Mutating a nanobody against a PHP domain protein from Bacillota

The nanobody covers a mostly helical surface of its target, a PHP domain protein from Bacillota. Several alanines and a leucine form a nonpolar patch there, with polar and charged side chains around it. All structures and binding effects described here come from computation, and none has been measured.

Target sequence: MIYLDLHTHTVVSGHAYSTLNENIAAAKENGLTIYGVSDHTPKMPGSTHLFYFRNLHVVPEFVQGIRVLKGAELNVLDVEGHVDLDESTLKMLDYAIASLHVPCFGTEHTEAENTQAMINAVQNPYVKILGHPDDSRYPIDQEAVVLACKATHTLVEVNNSSMNPKSSRVGGRENMLGMLRYCKQHGVPVLFGSDAHYCDAIGRFQRCEEVCAAAEFPASLIVNSNPELIFEYFNLKVE

Starting nanobody: DVQLQASGGGSVQAGGSLRLSCVASQNLDDNFVVGWYRQVPGSQRERVALIVLSVTDYAGSVEGRFTISRDNAKNSIYLQMNNLKPEDSAVYYCRALSGRLYWGQGTQVTVSS

This is the structural model for those sequences.
Amino acid sequence: MIYLDLHTHTVVSGHAYSTLNENIAAAKENGLTIYGVSDHTPKMPGSTHLFYFRNLHVVPEFVQGIRVLKGAELNVLDVEGHVDLDESTLKMLDYAIASLHVPCFGTEHTEAENTQAMINAVQNPYVKILGHPDDSRYPIDQEAVVLACKATHTLVEVNNSSMNPKSSRVGGRENMLGMLRYCKQHGVPVLFGSDAHYCDAIGRFQRCEEVCAAAEFPASLIVNSNPELIFEYFNLKVE
Amino acid sequence: DVQLQASGGGSVQAGGSLRLSCVASQNLDDNFVVGWYRQVPGSQRERVALIVLSVTDYAGSVEGRFTISRDNAKNSIYLQMNNLKPEDSAVYYCRALSGRLYWGQGTQVTVSS
Repeated sequence: MIYLDLHTHTVVSGHAYSTLNENIAAAKENGLTIYGVSDHTPKMPGSTHLFYFRNLHVVPEFVQGIRVLKGAELNVLDVEGHVDLDESTLKMLDYAIASLHVPCFGTEHTEAENTQAMINAVQNPYVKILGHPDDSRYPIDQEAVVLACKATHTLVEVNNSSMNPKSSRVGGRENMLGMLRYCKQHGVPVLFGSDAHYCDAIGRFQRCEEVCAAAEFPASLIVNSNPELIFEYFNLKVE
Repeated sequence: DVQLQASGGGSVQAGGSLRLSCVASQNLDDNFVVGWYRQVPGSQRERVALIVLSVTDYAGSVEGRFTISRDNAKNSIYLQMNNLKPEDSAVYYCRALSGRLYWGQGTQVTVSS
């Protein structure tokens, strides 16, 4: 049983096409019990002001019987791992994803610089998830990044959209296989994310399941279906 | 720029020990990813040991025999090599990463039967 999807976008992200209520309804229809909203933060072109994130608490804890977590997909801004929400805003959220995005971080960095940016970003205590570390436009030392996630108690995302052949992310399946082998070797849990930009994609993890099967990745390290890991990382009881 | 100076190599009989040292020209703080690599002529460099934040990792061929450590106050990285085998013979390189990748000059380790 898959309980949650925490990487999701609404119209607030600027290039997504569903409302919060439409996403929650899709989560319910697909049998999820937990839904997380994680819109892009202000440096993403077309996204919203930080006040959106500071006011997410007006959304009830449960909507349509679904537990709603309030999150953000943070933009990593530089090699030092700075992100585009301040600490006062971050502490109001239930979780945050840290990701490298072209319009915010750029693609001019070396493998060593990309690696350092991710290692620094996961040291931020509000970052629980390292977003889509699967794009060849950002070459990285995969084992060093996985070990940093282990050190900081940070989840590695398996992003369902990155492995779509139409994705702008390059080499997503092959890169994710590499990451999964290191996660398996070092006992680092992973989190499936839909990265849905339209509500039909909420809770759909077919490509995540296929790549995990190809890597022979243990189900015990997949957070979405593991009540003990959900409690460990999010302090939520699902059963 | 960080310059790394590796030392401590030499010749030893099988079963012996050596301690490699690598001194950095600048502060090595905990954000540096530090490690030791080795290279046999005609092969690629292979990772021997690595420190990432609070986590250490070793190649399977050296686990239990080698210990990586760091002393940030001395800007130094160490590799304690125990129970050396002839297959450990190689040029050993220290490596540091913090936004840029830095390599030390190699130090030769030769283990005779």

Numbering runs sequentially along each chain, with no antibody scheme. At the start, the binder's CDR2 residues Val52, Leu53 and Val55 cover target Ala144, Leu147, Ala148 and Ala151. Binder Arg47, in the framework, forms salt bridges with target Asp141 and Glu143, and Arg95 in CDR3 also pairs with Asp141. CDR1 reaches target Gln123, while CDR3 lies against target Ala112 and Gln116. Each step is built on the current lead and compared with it.

Step 1. S98Q, in CDR3, ranks about the same as the starting design and is not kept. Serine only grazes target Gln116, whereas the longer glutamine packs against it. The added contact brings no predicted benefit, perhaps because holding a flexible side chain still has a cost of its own.

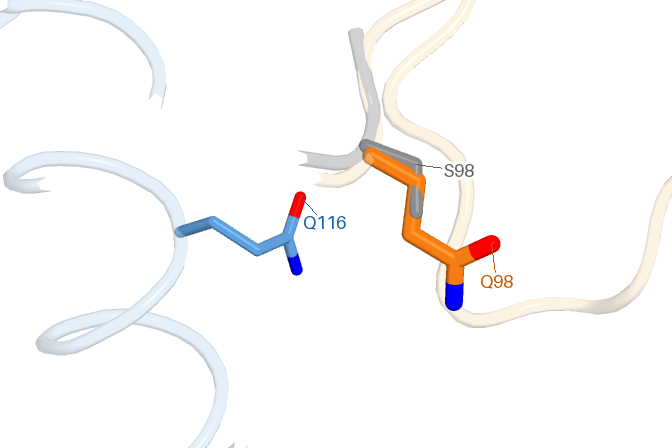
S98Q beside target Gln116, with the old side chain in gray, the new one in orange and the target in blue. Dashes in these pictures mark polar contacts in a single prediction; a bond that most other predictions lack is treated as absent in the text.

Step 2. With V55E in CDR2, the modelled interaction gets stronger, and this becomes the current lead. Valine rests on target Leu147 and Ala151. Glutamate keeps both contacts and adds packing and a salt bridge with target Lys150. It probably suits this border because its methylene groups can cover nonpolar surface while its carboxylate meets the lysine.

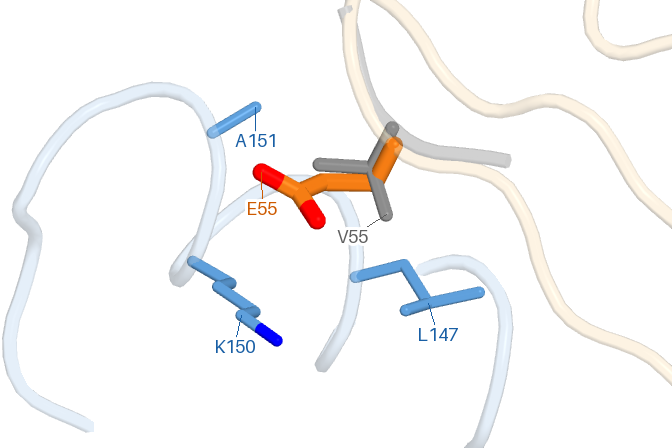
V55E with target Leu147, Lys150 and Ala151.

Step 3. D57L, also in CDR2, comes out far behind in the prediction and is dropped. Aspartate lies against target His186, close to the like charge of target Glu143. Leucine removes that repulsion and packs against target Glu143, Leu147 and His186, while binder Gly99 gains a backbone-to-backbone hydrogen bond with target Glu113. These contacts do not explain the loss, though a bulky nonpolar group may crowd Glu143 or shield it from water.

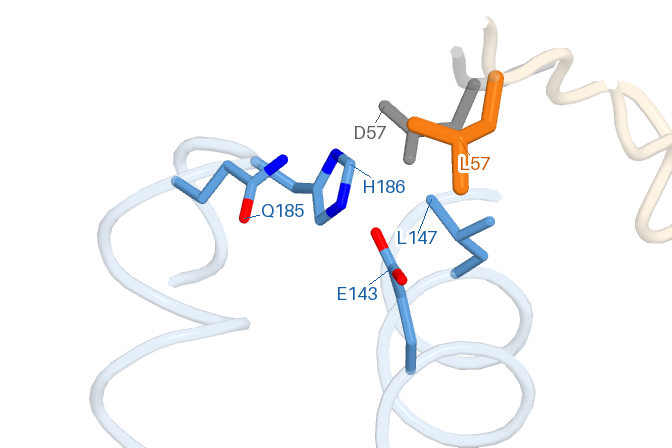
D57L among target Glu143, Leu147, Gln185 and His186.

Step 4. S98L leaves the ranking essentially unchanged, so serine stays in CDR3. Both side chains merely brush target Gln116, which suggests that leucine finds little nonpolar surface to cover here.

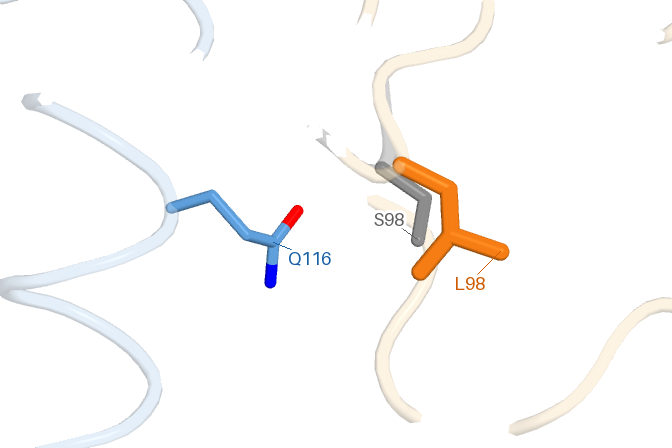
S98L next to target Gln116.

Step 5. G99N, in CDR3, is computed to be unfavorable and is discarded. The glycine backbone hydrogen-bonds to target Gln116. Asparagine loses that bond and makes only glancing contacts with target Val79, Thr110, Ala112, Glu113 and Gln116, while the backbone of binder Asn31 picks up a bond to Gln116. The larger side chain may shift the loop without finding a partner of its own.

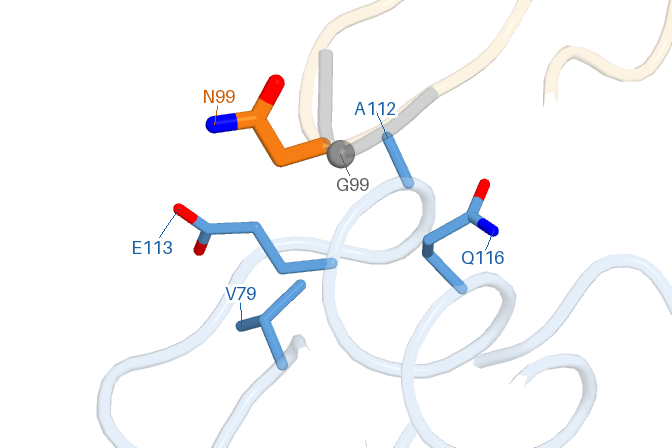
G99N with target Val79, Ala112, Glu113 and Gln116.

Step 6. The CDR3 mutation L97Q ranks better and is carried forward. Leucine packs against target Ala112 and Gln116, and glutamine retains only the Ala112 packing. The hydrogen bond to Gln116 again moves from the backbone of binder Gly99 to that of binder Asn31. Since the same exchange accompanies a loss in step 5, it is unlikely to decide the outcome. A polar side chain may simply be more comfortable at this fairly polar edge.

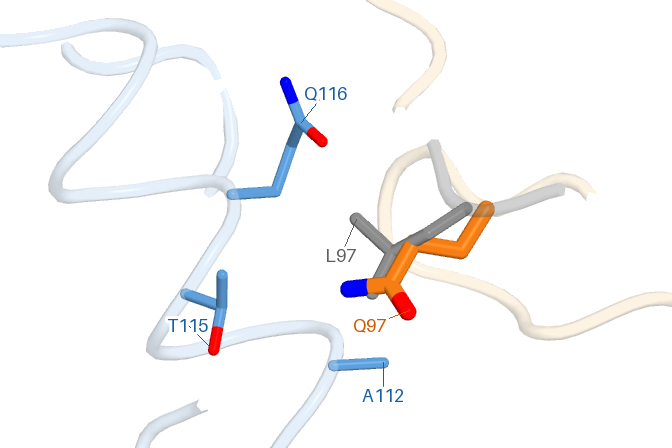
L97Q facing target Ala112, Thr115 and Gln116.

Step 7. T56I, in CDR2, is computed to be neutral and is not adopted. Neither threonine nor isoleucine makes lasting contact with the target. Binder Leu50 gains packing against target Ala144, with no evident benefit.

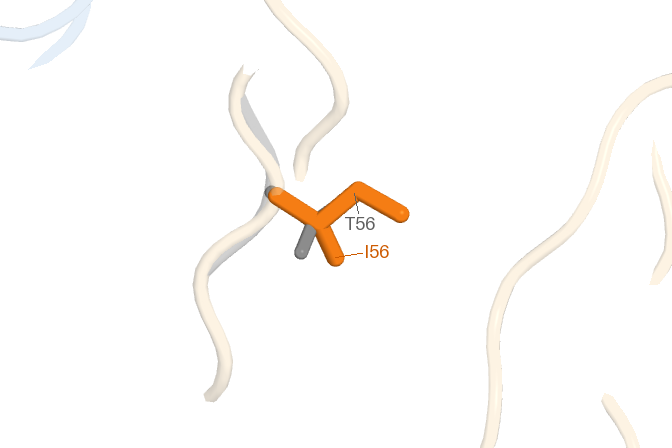
T56I, with no target residue close enough to be drawn.

Step 8. S98N comes out ahead in the prediction and joins the current lead. Asparagine, like serine, only skims target Gln116, so the contacts leave the gain unexplained. An effect on the shape of CDR3 is possible, as asparagine readily adopts the backbone angles found in turns.

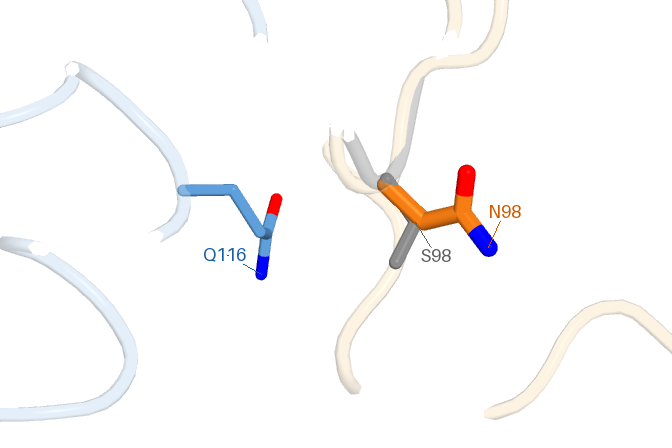
S98N alongside target Gln116.

Step 9. Q97Y, in CDR3, ranks far worse, and glutamine stays. In the current lead it sits lightly against target Ala112, Thr115 and Gln116. The tyrosine variant cannot be placed reliably on the target, so its contacts are unknown. A large, rigid ring plausibly fails to fit where leucine and glutamine both can.

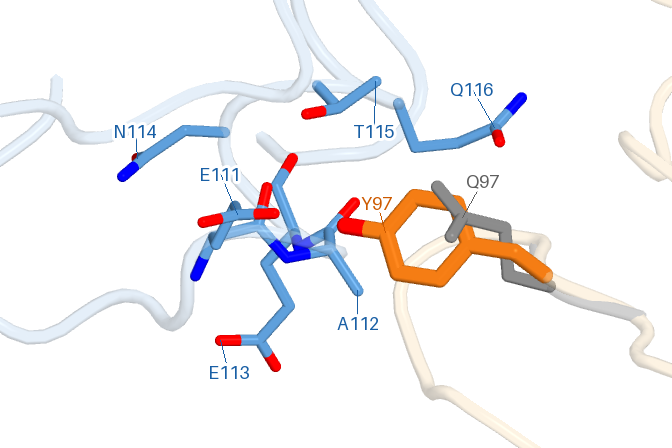
Q97Y laid onto the earlier design's pose, with target residues Glu111 through Gln116.

Step 10. S54H, in CDR2, makes no appreciable difference to the modelled interaction and is left out. Serine has a faint contact with target Ala151, and histidine has no persistent partner. Binder Leu50 picks up contact with target Leu147, but position 54 itself appears to contribute little.

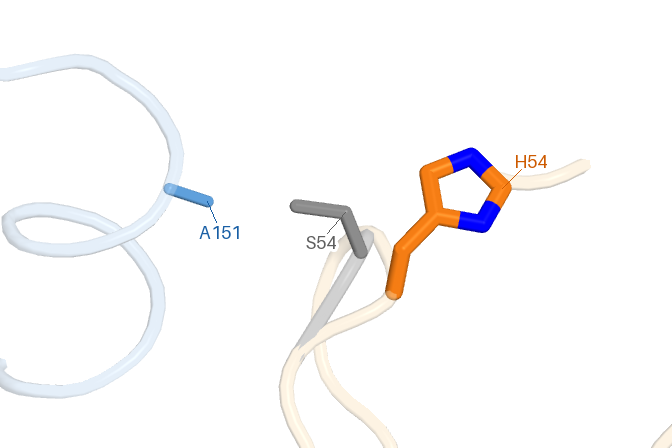
S54H near target Ala151.

Step 11. D57G in CDR2 and G99A in CDR3, made together, are expected to enhance affinity, and both enter the current lead. Aspartate packs against target Glu143 and His186. Glycine removes the like charge beside Glu143 and only grazes those two residues and target Leu147. Binder Ala99 keeps the same light contacts as the glycine it replaces. Elsewhere, binder Leu50 settles onto target Glu143 and Ala144, binder Arg95 recovers its initial salt bridge with target Asp141, and binder Asn31 loses its backbone bond to target Gln116. Relieving repulsion without adding bulk would explain the contrast with D57L, but neither mutation is tested alone, so the credit belongs to the pair.

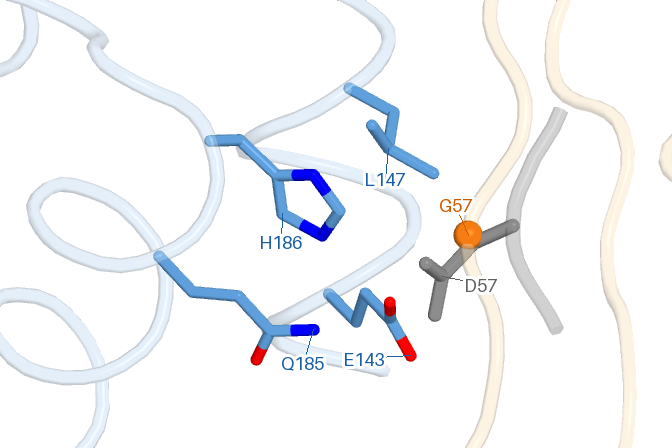
D57G with target Glu143, Leu147, Gln185 and His186.

Step 12. N31T, in CDR1, ranks about level with the current lead and is not retained. Asparagine hydrogen-bonds to target Asn120 and Gln123, whereas threonine just brushes target Gln116. Those bonds may be worth little overall because water can satisfy the same groups.

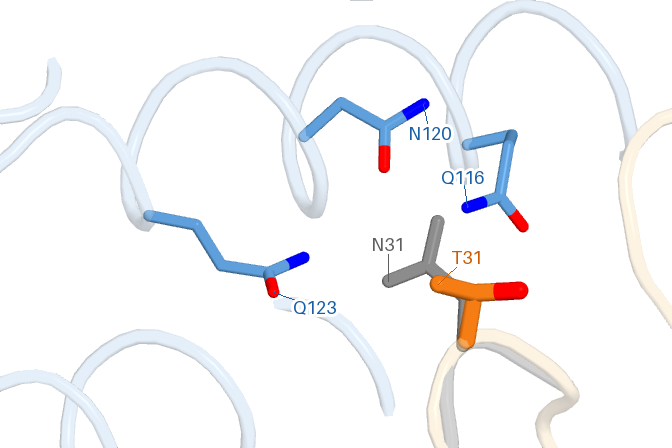
N31T with target Gln116, Asn120 and Gln123.

Step 13. The modelled interaction gets much weaker with L50H in CDR2, so leucine remains. It packs against target Glu143 and Ala144, and histidine contacts both of these plus target Leu147. Binder Gln97 gains a hydrogen bond to the backbone of target Ala112, while binder Asn31 loses its bond to target Asn120. Step 12 suggests that this lost bond matters little, so the likelier cost is burying a polar ring against nonpolar surface.

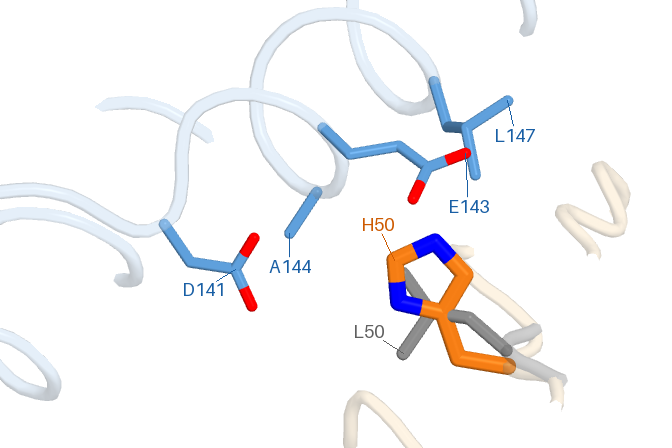
L50H beside target Asp141, Glu143, Ala144 and Leu147.

Step 14. V52P, in CDR2, is expected to reduce affinity sharply and is rejected. Valine sits on target Ala144, Leu147 and Ala148, in the middle of the nonpolar patch. The proline variant yields no dependable model of the complex. Because proline restricts the backbone and lacks an amide hydrogen, it may distort the loop that covers this patch.

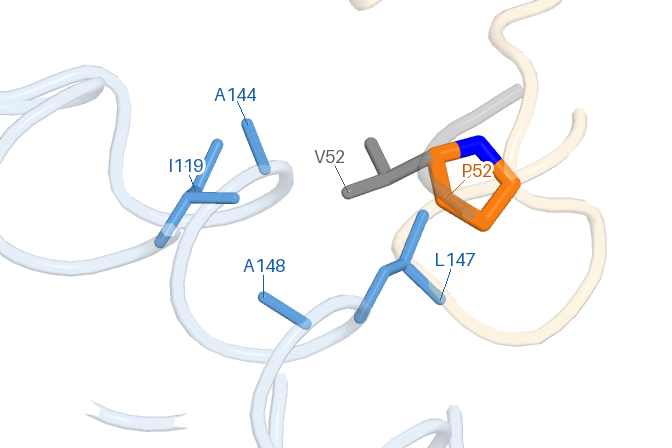
V52P laid onto the earlier design's pose, with target Ile119, Ala144, Leu147 and Ala148.

Step 15. S54D comes out roughly even in the prediction, and serine is kept. Aspartate gives up the slight touch on target Ala151 and finds no steady partner, while binder Leu50 again gains contact with target Leu147. As with histidine, this CDR2 side chain probably faces solvent.

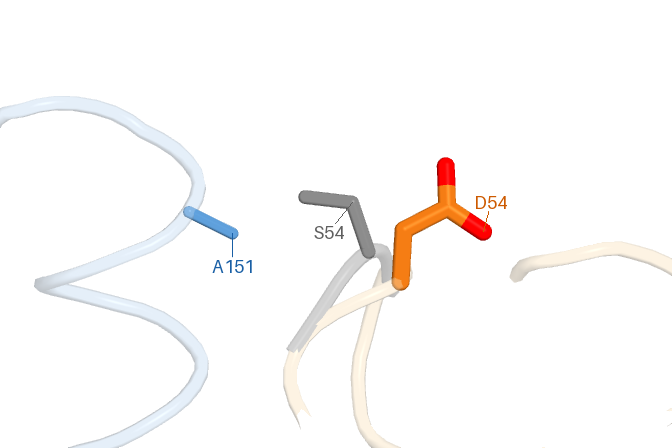
S54D near target Ala151.

Step 16. N98Q, in CDR3, ranks about the same, leaving the current lead in place. Asparagine lightly touches target Ala112 and Gln116, and glutamine packs more fully against Gln116. Glutamine has now tied with both serine and asparagine in different backgrounds, so any special preference for asparagine is uncertain.

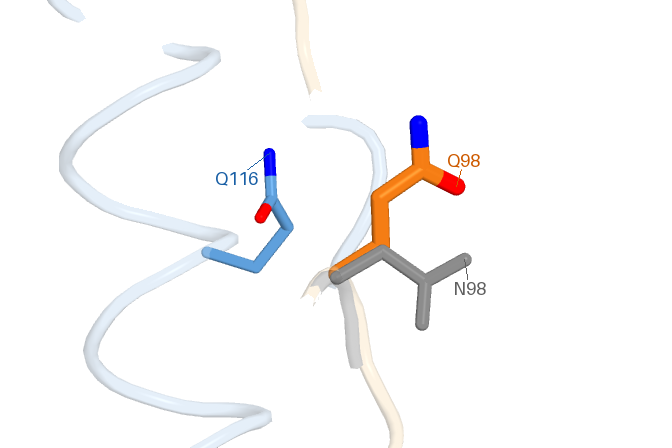
N98Q next to target Gln116.

The best design overall is the one from step 11, which carries V55E, D57G, L97Q, S98N and G99A. It ranks far better than the start, and its interface is predicted with confidence.

Final nanobody: DVQLQASGGGSVQAGGSLRLSCVASQNLDDNFVVGWYRQVPGSQRERVALIVLSETGYAGSVEGRFTISRDNAKNSIYLQMNNLKPEDSAVYYCRAQNARLYWGQGTQVTVSS

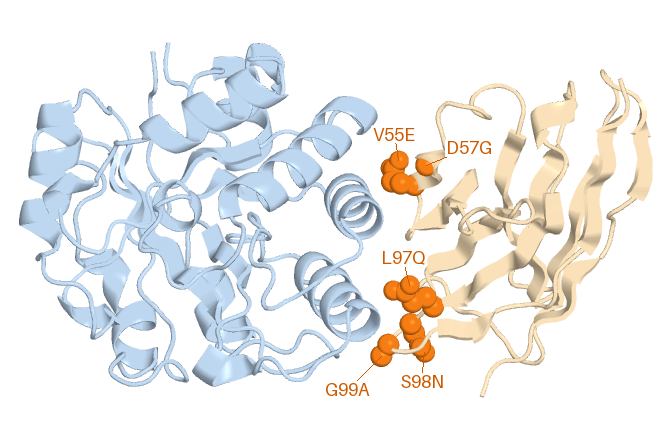
The whole final complex, with the target in pale blue, the binder in pale orange and the side chains that differ from the start as orange spheres.

Against this target, the predictions favor an aliphatic core of binder Leu50, Val52 and Leu53 over target Ala144, Leu147, Ala148 and Ala151. Around it they favor complementary charges, with binder Glu55 meeting target Lys150 and binder Arg47 and Arg95 facing the acidic pair of target Asp141 and Glu143. The roles of Leu53 and the arginines rest on modelled contacts alone, since none is mutated. Near target Ala112, where binder Leu101 also packs, glutamine is preferred at binder position 97, with asparagine a less clear-cut choice at 98. Small residues at binder positions 57 and 99, glycine and alanine, are favored as a pair, while 31, 54 and 56 tolerate the replacements tried.

The changes to avoid in the binder are histidine at 50, proline at 52, leucine at 57, tyrosine at 97 and, less severely, asparagine at 99. Extra contact alone is a poor guide, since D57L and L50H both pack against more target residues and rank far worse. The predictions appear to reward side chains whose size, polarity and charge match the surface beneath them.